Interviewer: The target is a mitogen-activated protein kinase kinase kinase 20-like sequence from Impatiens glandulifera: MAVKSAEYENSSSLLHERDILSKFKECPHIIRLYGYDFTVEGTNCFTNIFLEYASGGTLHDRIQSSKTSKYNGISEIEAKEYTLSILKGLRYIHESGYVHCDIKPENILMVDEKAKIGDFGMTIQPFNLPGMTLGTPHYMPPETLNDGEYDTSTDIWALGFSFFEMITSNRNGNAKI

The starting minibinder is: MSEEEYKEISKELQEIVEELIEEGIKEGLLTEKEAKQFRDLAELFKKIGKSVKVEPSFLDFIRLHFEVYKK

Here is the predicted structure of the unmutated complex.
């Protein structure tokens, strides 16, 4: 079990993630929420959520490790399998009426050699766009970056970009995306 | 990167992208529009591998990414 915590003043994103993950409990390609609580430590108040433990860290960790050691690299077959697993998770999210908005290797969690989608703090319904930019710019298609438009294709583009990061990680050790 | 290394990497990239797309469409995970996004990204990565001899910054990669989309 892993714990994400936020202080009271900075908890809106974490509370949003809790609410979203509560809707997605049945998908094996999405990180599982086990529970949540609220704690007080001295004068500080914290919101805590309890998540499935990512025994393999993040996909970002795998990509960075392959740049320093060939033995920890992501094979092309593994990259395809991870991408298909994430696509299954995205299908579930999108069919539920949501867009994740922040797909990237840092938000893909490795659980028992399986890739699962995490970090739902920016997940939205497309018809209720906030009018502000969400997510990480370098994973955004142009319509999102320039016009603040989010759709299911936003997540697919970001996944495609992440896929190409995976398969280029095994070249020359120093390749950057 | 040597010309031969580029050609081998480009061929391997194309093969795995088409395998991913074929399987994704078969399983109902990708639409034709989404498959086109993957193919467009594959072309972008091939152009970057060919035209940049120095490891580009991530921001430079993002700029090339958007230049492809502007057309």
């Amino acid at each position: 079990m892993a714990v994400k915590s936020a202080e009271y003043e900075n908890s809106s994103s974490l509370l949003h993630e809790r609410d979203i993950l509560s809707k997605f409990k049945e998908c094996p390609h999405i990180i599982r929420l086990y529970g949540y609580d609220f704690t007080v430590e001295g004068t500080n108040c914290f919101t805590n959520i309890f998540l499935e433990y990512a025994s393999g860290g993040t996909l970002h960790d795998r990509i960075q490790s392959s740049k320093t050691s060939k033995y920890n690299g992501i094979s092309e077959i593994e990259a395809k399998e991870y991408t298909l697993s994430i696509l299954k998770g995205l299908r579930y999210i999108h069919e539920s009426g949501y867009v994740h908005c922040d797909i990237k290797p840092e938000n893909i969690l490795m659980v028992d050699e399986k890739a699962k989608i995490g970090d739902f703090g920016m997940t939205i319904q497309p018809f209720n766009l906030p009018g502000m930019t969400l997510g990480t710019p370098h994973y955004m298609p142009p319509e999102t970056l320039n016009d603040g438009e989010y759709d299911t294709s936003t997540d697919i583009w970001a996944l495609g970009f992440s896929f190409f990061e995976m398969i280029t990680s095994n070249r020359n050790g120093n390749a950057k995306i | 990167m040597s010309e031969e290394e580029y050609k081998e990497i480009s061929k391997e990239l194309q093969e795995i992208v088409e395998e991913l797309i074929e399987e994704g469409i078969k399983e109902g995970l990708l639409t034709e529009k989404e498959a086109k996004q993957f193919r467009d990204l594959a072309e972008l990565f091939k152009k970057i591998g060919k035209s940049v001899k120095v490891e580009p910054s991530f921001l430079d990669f993002i700029r090339l990414h958007f230049e492809v989309y502007k057309k």

Where do they meet?

Designer: The binder's three helices cover a largely helical target surface. Target Trp157, Phe161, Phe163 and Phe164 form a hydrophobic centre, with Lys80, Lys88 and Arg171 around it. Every structure and binding outcome here is computed, not measured.

Interviewer: Is the candidate with L59E and I62V worse at binding than the starting design?

Designer: No, it's predicted to be better, and becomes the parent sequence. In helix 3, Leu59 has no steady contact, whereas Glu59 forms a salt bridge with target Lys67. The smaller Val62 keeps target His138 but loses Phe161. The new charge pair may explain the gain, though neither edit appears alone.

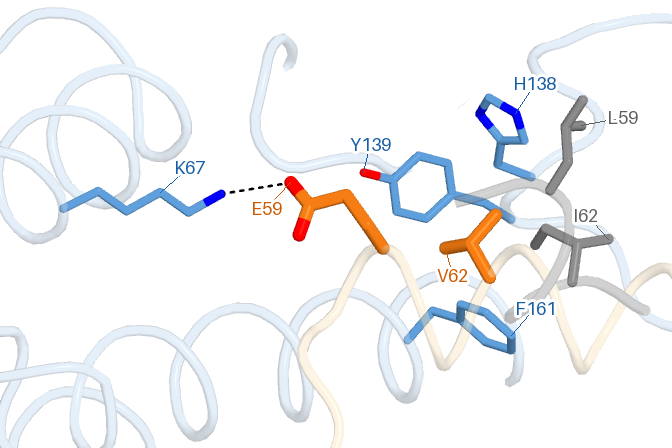
L59E and I62V near target Lys67, His138 and Phe161, with old side chains gray, new ones orange and target residues blue. Throughout, dashed lines are the polar contacts of just the one model drawn; the text follows the consensus of the predictions, so the two can differ.

Interviewer: Would L29N with A42G bind less well than the parent sequence?

Designer: Yes, far less well, with no reliable pose predicted. Loop residue Leu29 rests against target Leu87 and Lys88, and Ala42 in helix 2 against Phe164. Polar asparagine probably suits that patch poorly, and glycine may loosen the helix.

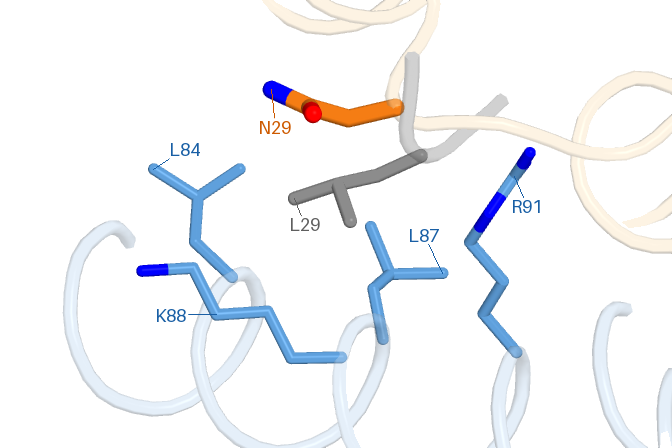
L29N, overlaid on the earlier pose, near target Leu87, Lys88 and Arg91.

Interviewer: Would you expect F45M and F66Y to destabilise the complex?

Designer: No, predicted stability stays about the same, so the parent sequence stands. Flexible Met45 settles against target Thr168, which Phe45 only grazes. Tyr66 keeps target Leu145 but loses Pro137 and His138.

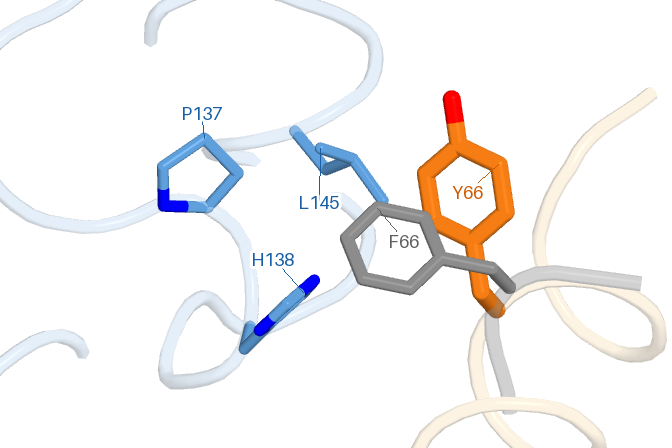
F66Y beside target Pro137, His138 and Leu145.

Interviewer: I only have budget for improvements. Do P56F and F61E qualify?

Designer: They don't; predicted binding falls and the pose shifts. Loop residue Pro56 brushes target Thr168, while Phe56 finds no steady partner. Glu61 loses the contact Phe61 makes with target Phe161, plausibly because a charge suits that ring poorly.

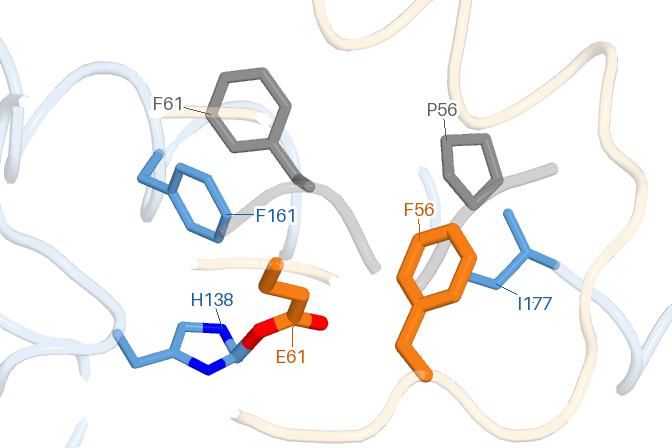
P56F and F61E near target His138, Phe161 and Ile177, with the old binder overlaid on the new pose.

Interviewer: Is the E12D and F61V candidate worse?

Designer: No, they're comparable in the prediction, and the parent sequence stays. In helix 1, shortening Glu12 to aspartate trades a salt bridge with target Arg171 for one with Lys70, plus a hydrogen bond to Tyr71. Val61 keeps target Phe161 and adds Ile177, so a smaller hydrophobe seems sufficient there.

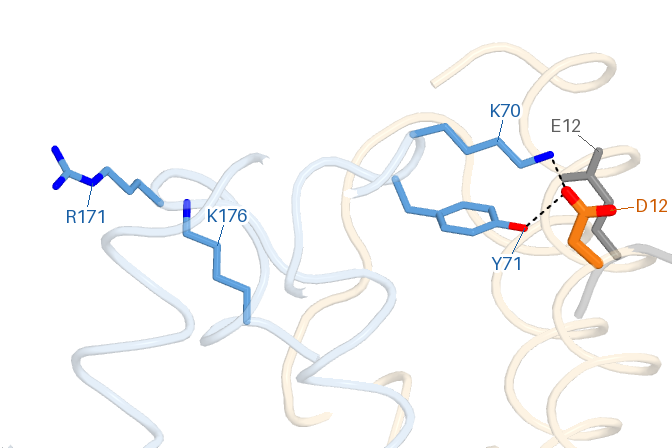
E12D near target Lys70, Tyr71 and Arg171.

Interviewer: Would Q37A with E59L bind less well?

Designer: Yes, the predicted loss is large. Gln37 in helix 2 hydrogen-bonds to the backbone of target Ser153, whereas alanine just skims Ser153 and Trp157. Leu59 gives up the bridge to target Lys67. Either loss could matter.

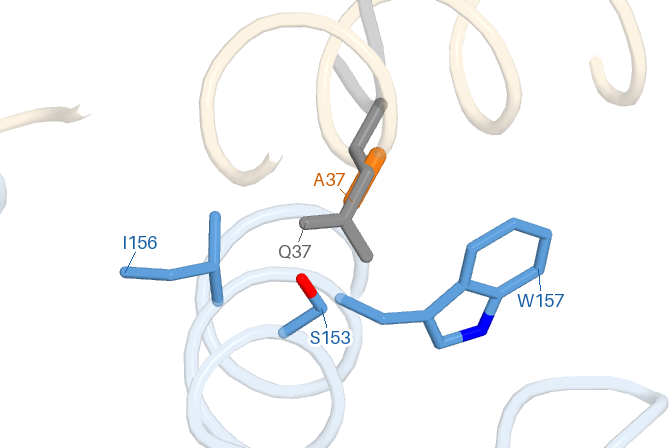
Q37A beside target Ser153, Ile156 and Trp157.

Interviewer: Should I expect I9L and L29F to destabilise the complex?

Designer: Yes, it's predicted to be less stable. The pose shifts, and position 9 in helix 1 moves from target Arg171 to Tyr71 and Thr168. Phe29 reaches target Arg91 but leaves Leu87, perhaps because its ring fits less well than leucine.

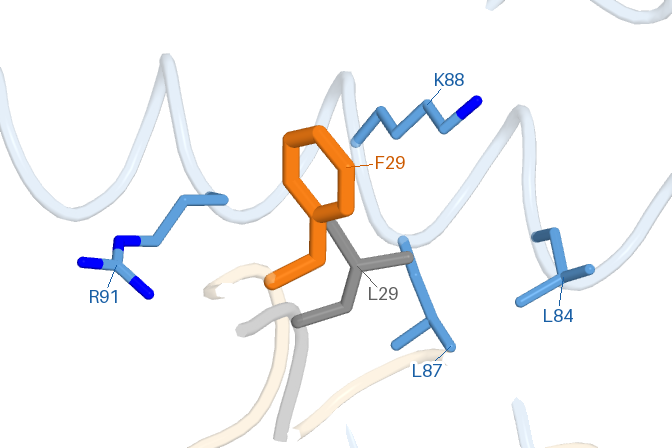
L29F near target Leu87, Lys88 and Arg91.

Interviewer: Do E23P and S57H earn a place in my budget?

Designer: They don't; predicted binding drops sharply, and no credible pose emerges. Glu23 pairs with target Lys80 and touches Leu84, while loop residue Ser57 has no steady contact. Proline lacks a backbone hydrogen-bond donor and may disrupt helix 1.

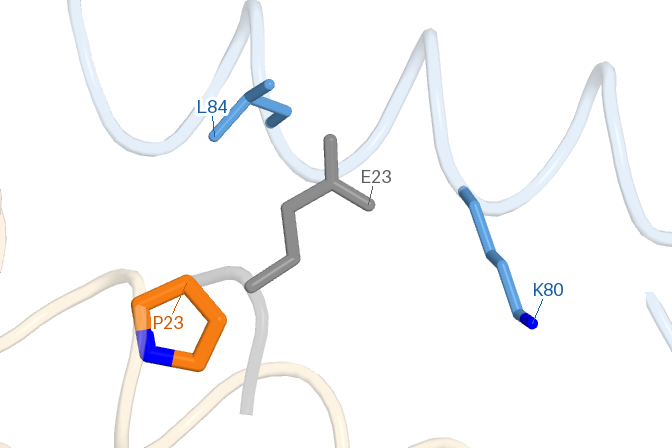
E23P near target Lys80 and Leu84.

Interviewer: Is the I16D and Q37A candidate a worse binder?

Designer: No, it's predicted to be better, and both edits carry forward. In helix 1, Ile16 lies against target Glu76 and Phe163. Asp16 keeps Phe163 and takes over the Lys80 salt bridge from binder Glu23, despite Glu76's nearby negative charge. Ala37 again sheds the Ser153 hydrogen bond, which therefore looks dispensable.

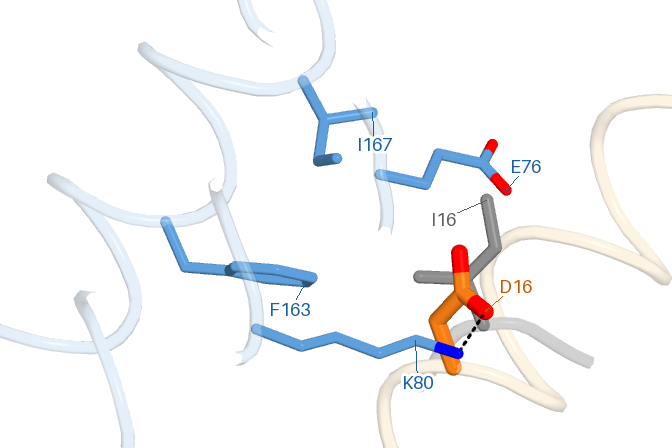
I16D among target Glu76, Lys80 and Phe163.

Interviewer: Would D60E with Y69L bind less well?

Designer: No, about as well in the prediction, so neither is kept. In helix 3, Glu60 loses Asp60's faint contacts with target Ala175, Lys176 and Ile177. Leu69 retains target Pro142 but not Trp157, suggesting that the tyrosine ring isn't essential.

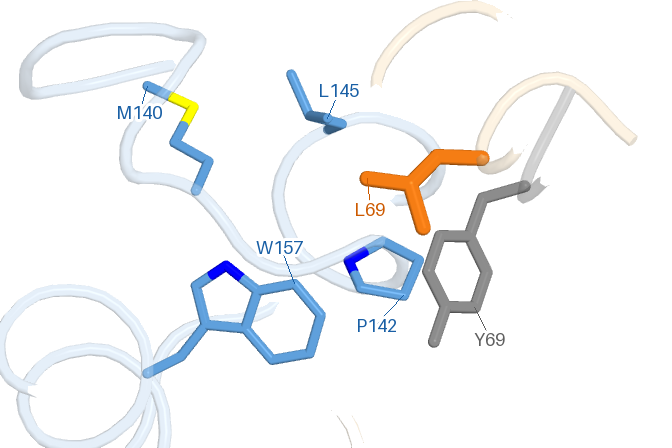
Y69L near target Pro142 and Trp157.

Interviewer: Would you expect F38W and V68K to destabilise the complex?

Designer: No, it's predicted to be more stable, and this becomes the parent sequence. In helix 2, Phe38 touches target Gly160, Phe163 and Phe164. Trp38 keeps Gly160, reaches Thr83, Leu87, Ile156 and Leu159, and hydrogen-bonds to Ile156's backbone. Position 68 has no steady contact either way, so the larger ring, with its donor nitrogen, is the likelier cause.

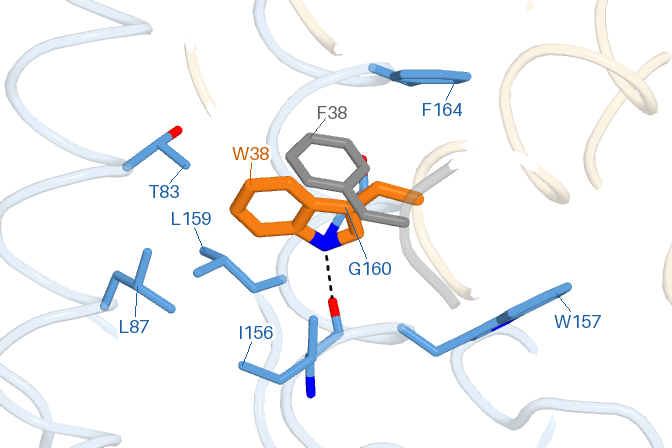
F38W among target Thr83, Leu87, Ile156, Leu159 and Gly160.

Interviewer: Do L20A and F66Y qualify as an improvement?

Designer: They don't; predicted binding falls steeply. Leu20 in helix 1 spans target Lys80, Thr83, Leu84 and Phe163, but alanine reaches only Phe163. Tyr66 again loses target Pro137 and His138. That was tolerated earlier, which points to the space left by Leu20.

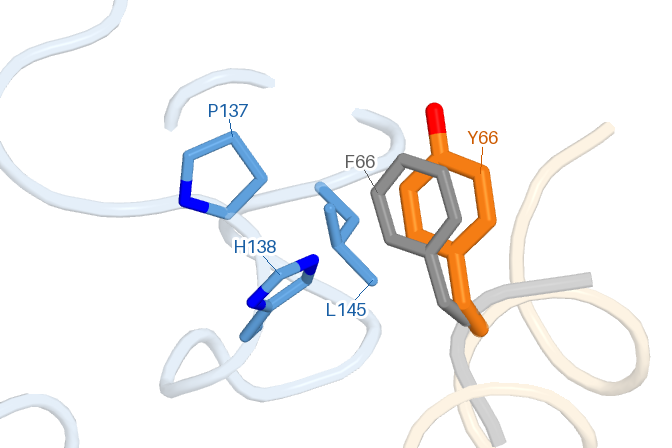
F66Y near target Pro137, His138 and Leu145.

Interviewer: Is the E23Y and F45L candidate worse?

Designer: No, it's predicted to be better, and both edits are kept. Tyr23 rests on target Leu84, as glutamate does. Leu45 keeps target Phe164 and swaps Thr168 for Phe161. Binder Tyr6 and Ile9 also reach Phe164, while Val17 and Leu41 leave it, so repacking around that ring may be what helps.

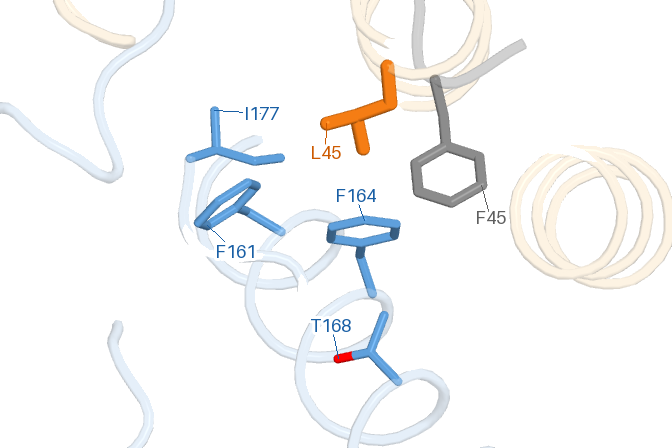
F45L among target Phe161, Phe164 and Thr168.

Interviewer: Would the reversions Y23E and A37Q bind less well?

Designer: Yes, predicted binding is weaker. Glu23 still touches target Leu84. Gln37 regains the Ser153 hydrogen bond but loses alanine's contact with target Trp157, and binder Tyr6 and Ile9 leave Phe164. The hydrogen bond apparently doesn't compensate.

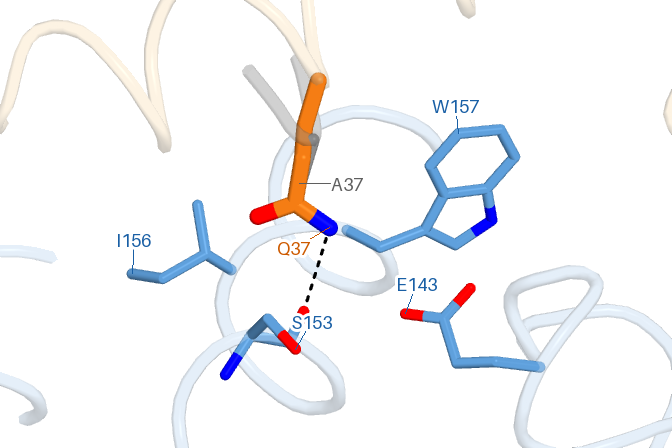
A37Q near target Ser153 and Trp157.

Interviewer: Are I9L and Y23E likely to destabilise the complex?

Designer: No, computed stability is about level, and the parent sequence remains. Leu9 matches isoleucine's contacts with target Phe164, Ile167, Thr168 and Arg171, and Glu23 keeps Leu84. That casts suspicion on Gln37 in the previous candidate.

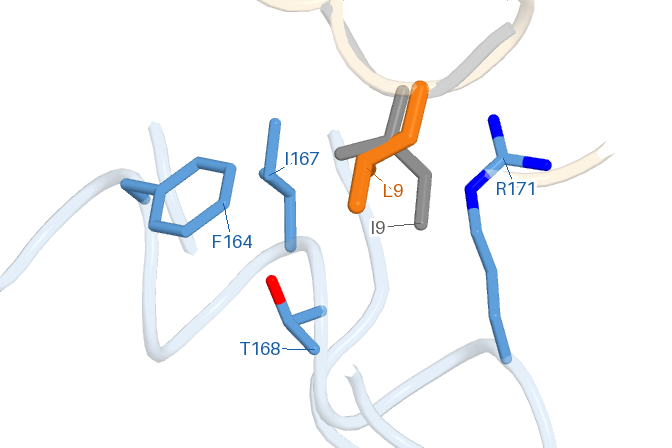
I9L beside target Phe164, Ile167, Thr168 and Arg171.

Interviewer: Are A37Q and V54A worth my budget?

Designer: They aren't; predicted binding is far weaker. Gln37 touches target Trp157 as alanine does, and loop position 54 has no steady contact before or after. The pose shifts and binder Tyr6 and Ile9 leave target Phe164, but the edited residues' contacts don't explain why.

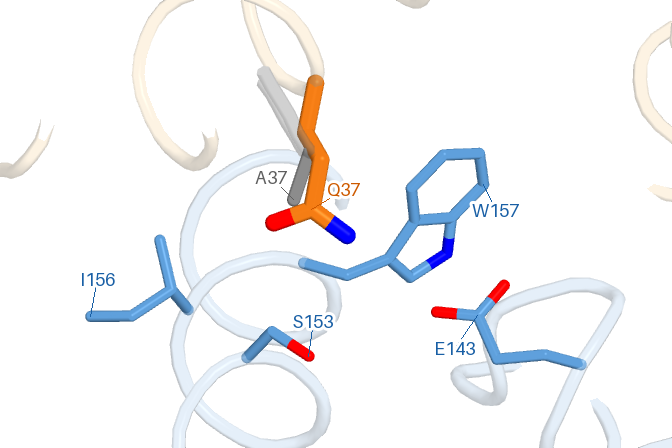
A37Q beside target Ser153, Ile156 and Trp157.

Interviewer: Is the I9L and A37Q candidate worse?

Designer: Yes, far worse in the prediction. The pose shifts, and Leu9 keeps only a faint touch on target Ile167, while Gln37 stays on Trp157. Leucine was tolerated alongside Ala37, so glutamine is again the suspect, perhaps because its length alters how the binder sits.

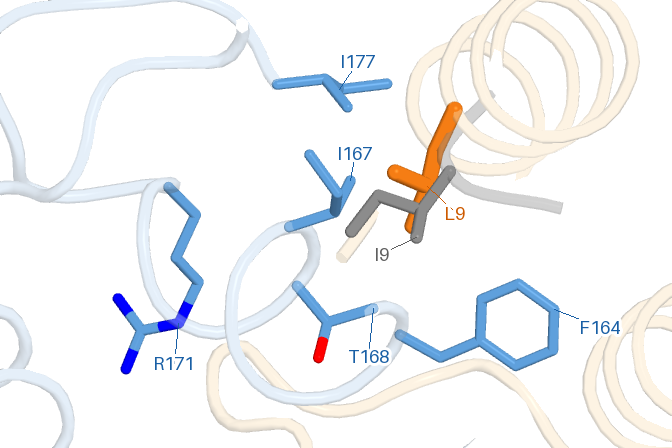
I9L near target Phe164, Ile167 and Arg171.

Interviewer: Would M1W with L41S bind less well?

Designer: Yes, predicted binding declines and the pose moves. The terminal residue goes from target Ala175 to Phe164 and Thr168, while binder Tyr6 and Ile9 lose Phe164. In helix 2, Ser41 keeps target Trp157 and Phe161 but loses Gly160. A small polar side chain probably fills that space poorly.

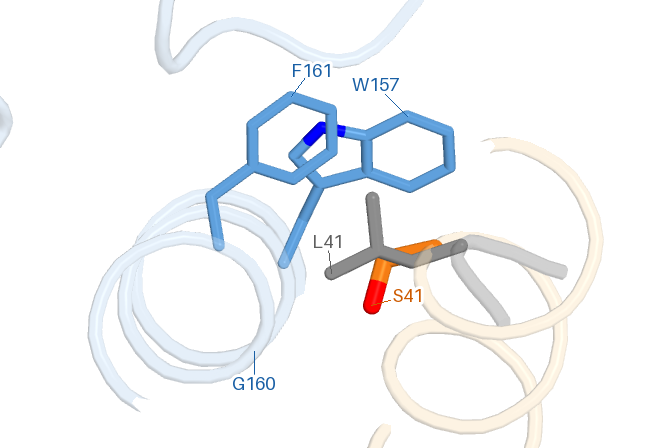
L41S beside target Trp157, Gly160 and Phe161.

Interviewer: Which candidate is best overall?

Designer: The one carrying I16D, E23Y, Q37A, F38W, F45L, L59E, I62V and V68K. It has a confidently modelled interface and is predicted to bind far better than the start: MSEEEYKEISKELQEDVEELIEYGIKEGLLTEKEAKAWRDLAELLKKIGKSVKVEPSFEDFVRLHFEKYKK

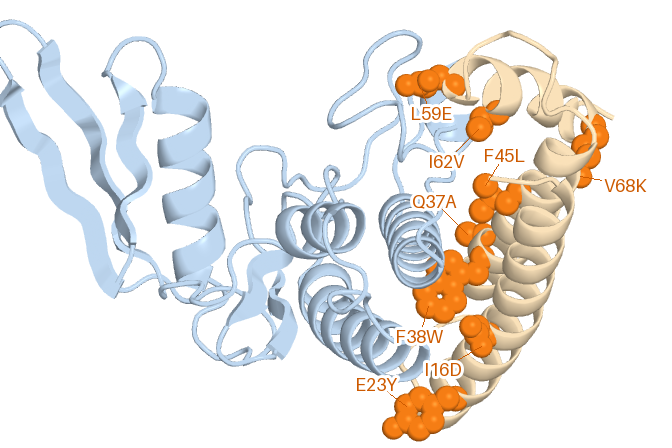
The final complex, with the target pale blue, the binder pale orange and changed side chains as orange spheres.

Interviewer: What does this target want from a binder?

Designer: The predictions favor hydrophobic coverage of the centre: binder Trp38 against target Ile156 and Gly160, leucines at 41 and 45 against Phe161, and isoleucine or leucine at 9 near Phe164. Binder Leu20 and Leu29 cover target Leu84 and Leu87, and a small alanine at 37 suits Trp157 in the later candidates.

At the edges, they favor acidic side chains, with binder Asp16 pairing with target Lys80 and Glu12 with Arg171. Binder Glu59 also belongs, though it ends up against target His138 rather than Lys67.

They discourage shrinking Leu20, polar replacements at 29, 41 or 61, proline or glycine within the helices, and restoring Gln37. Because the edits come in pairs, each of these single-position preferences remains an inference.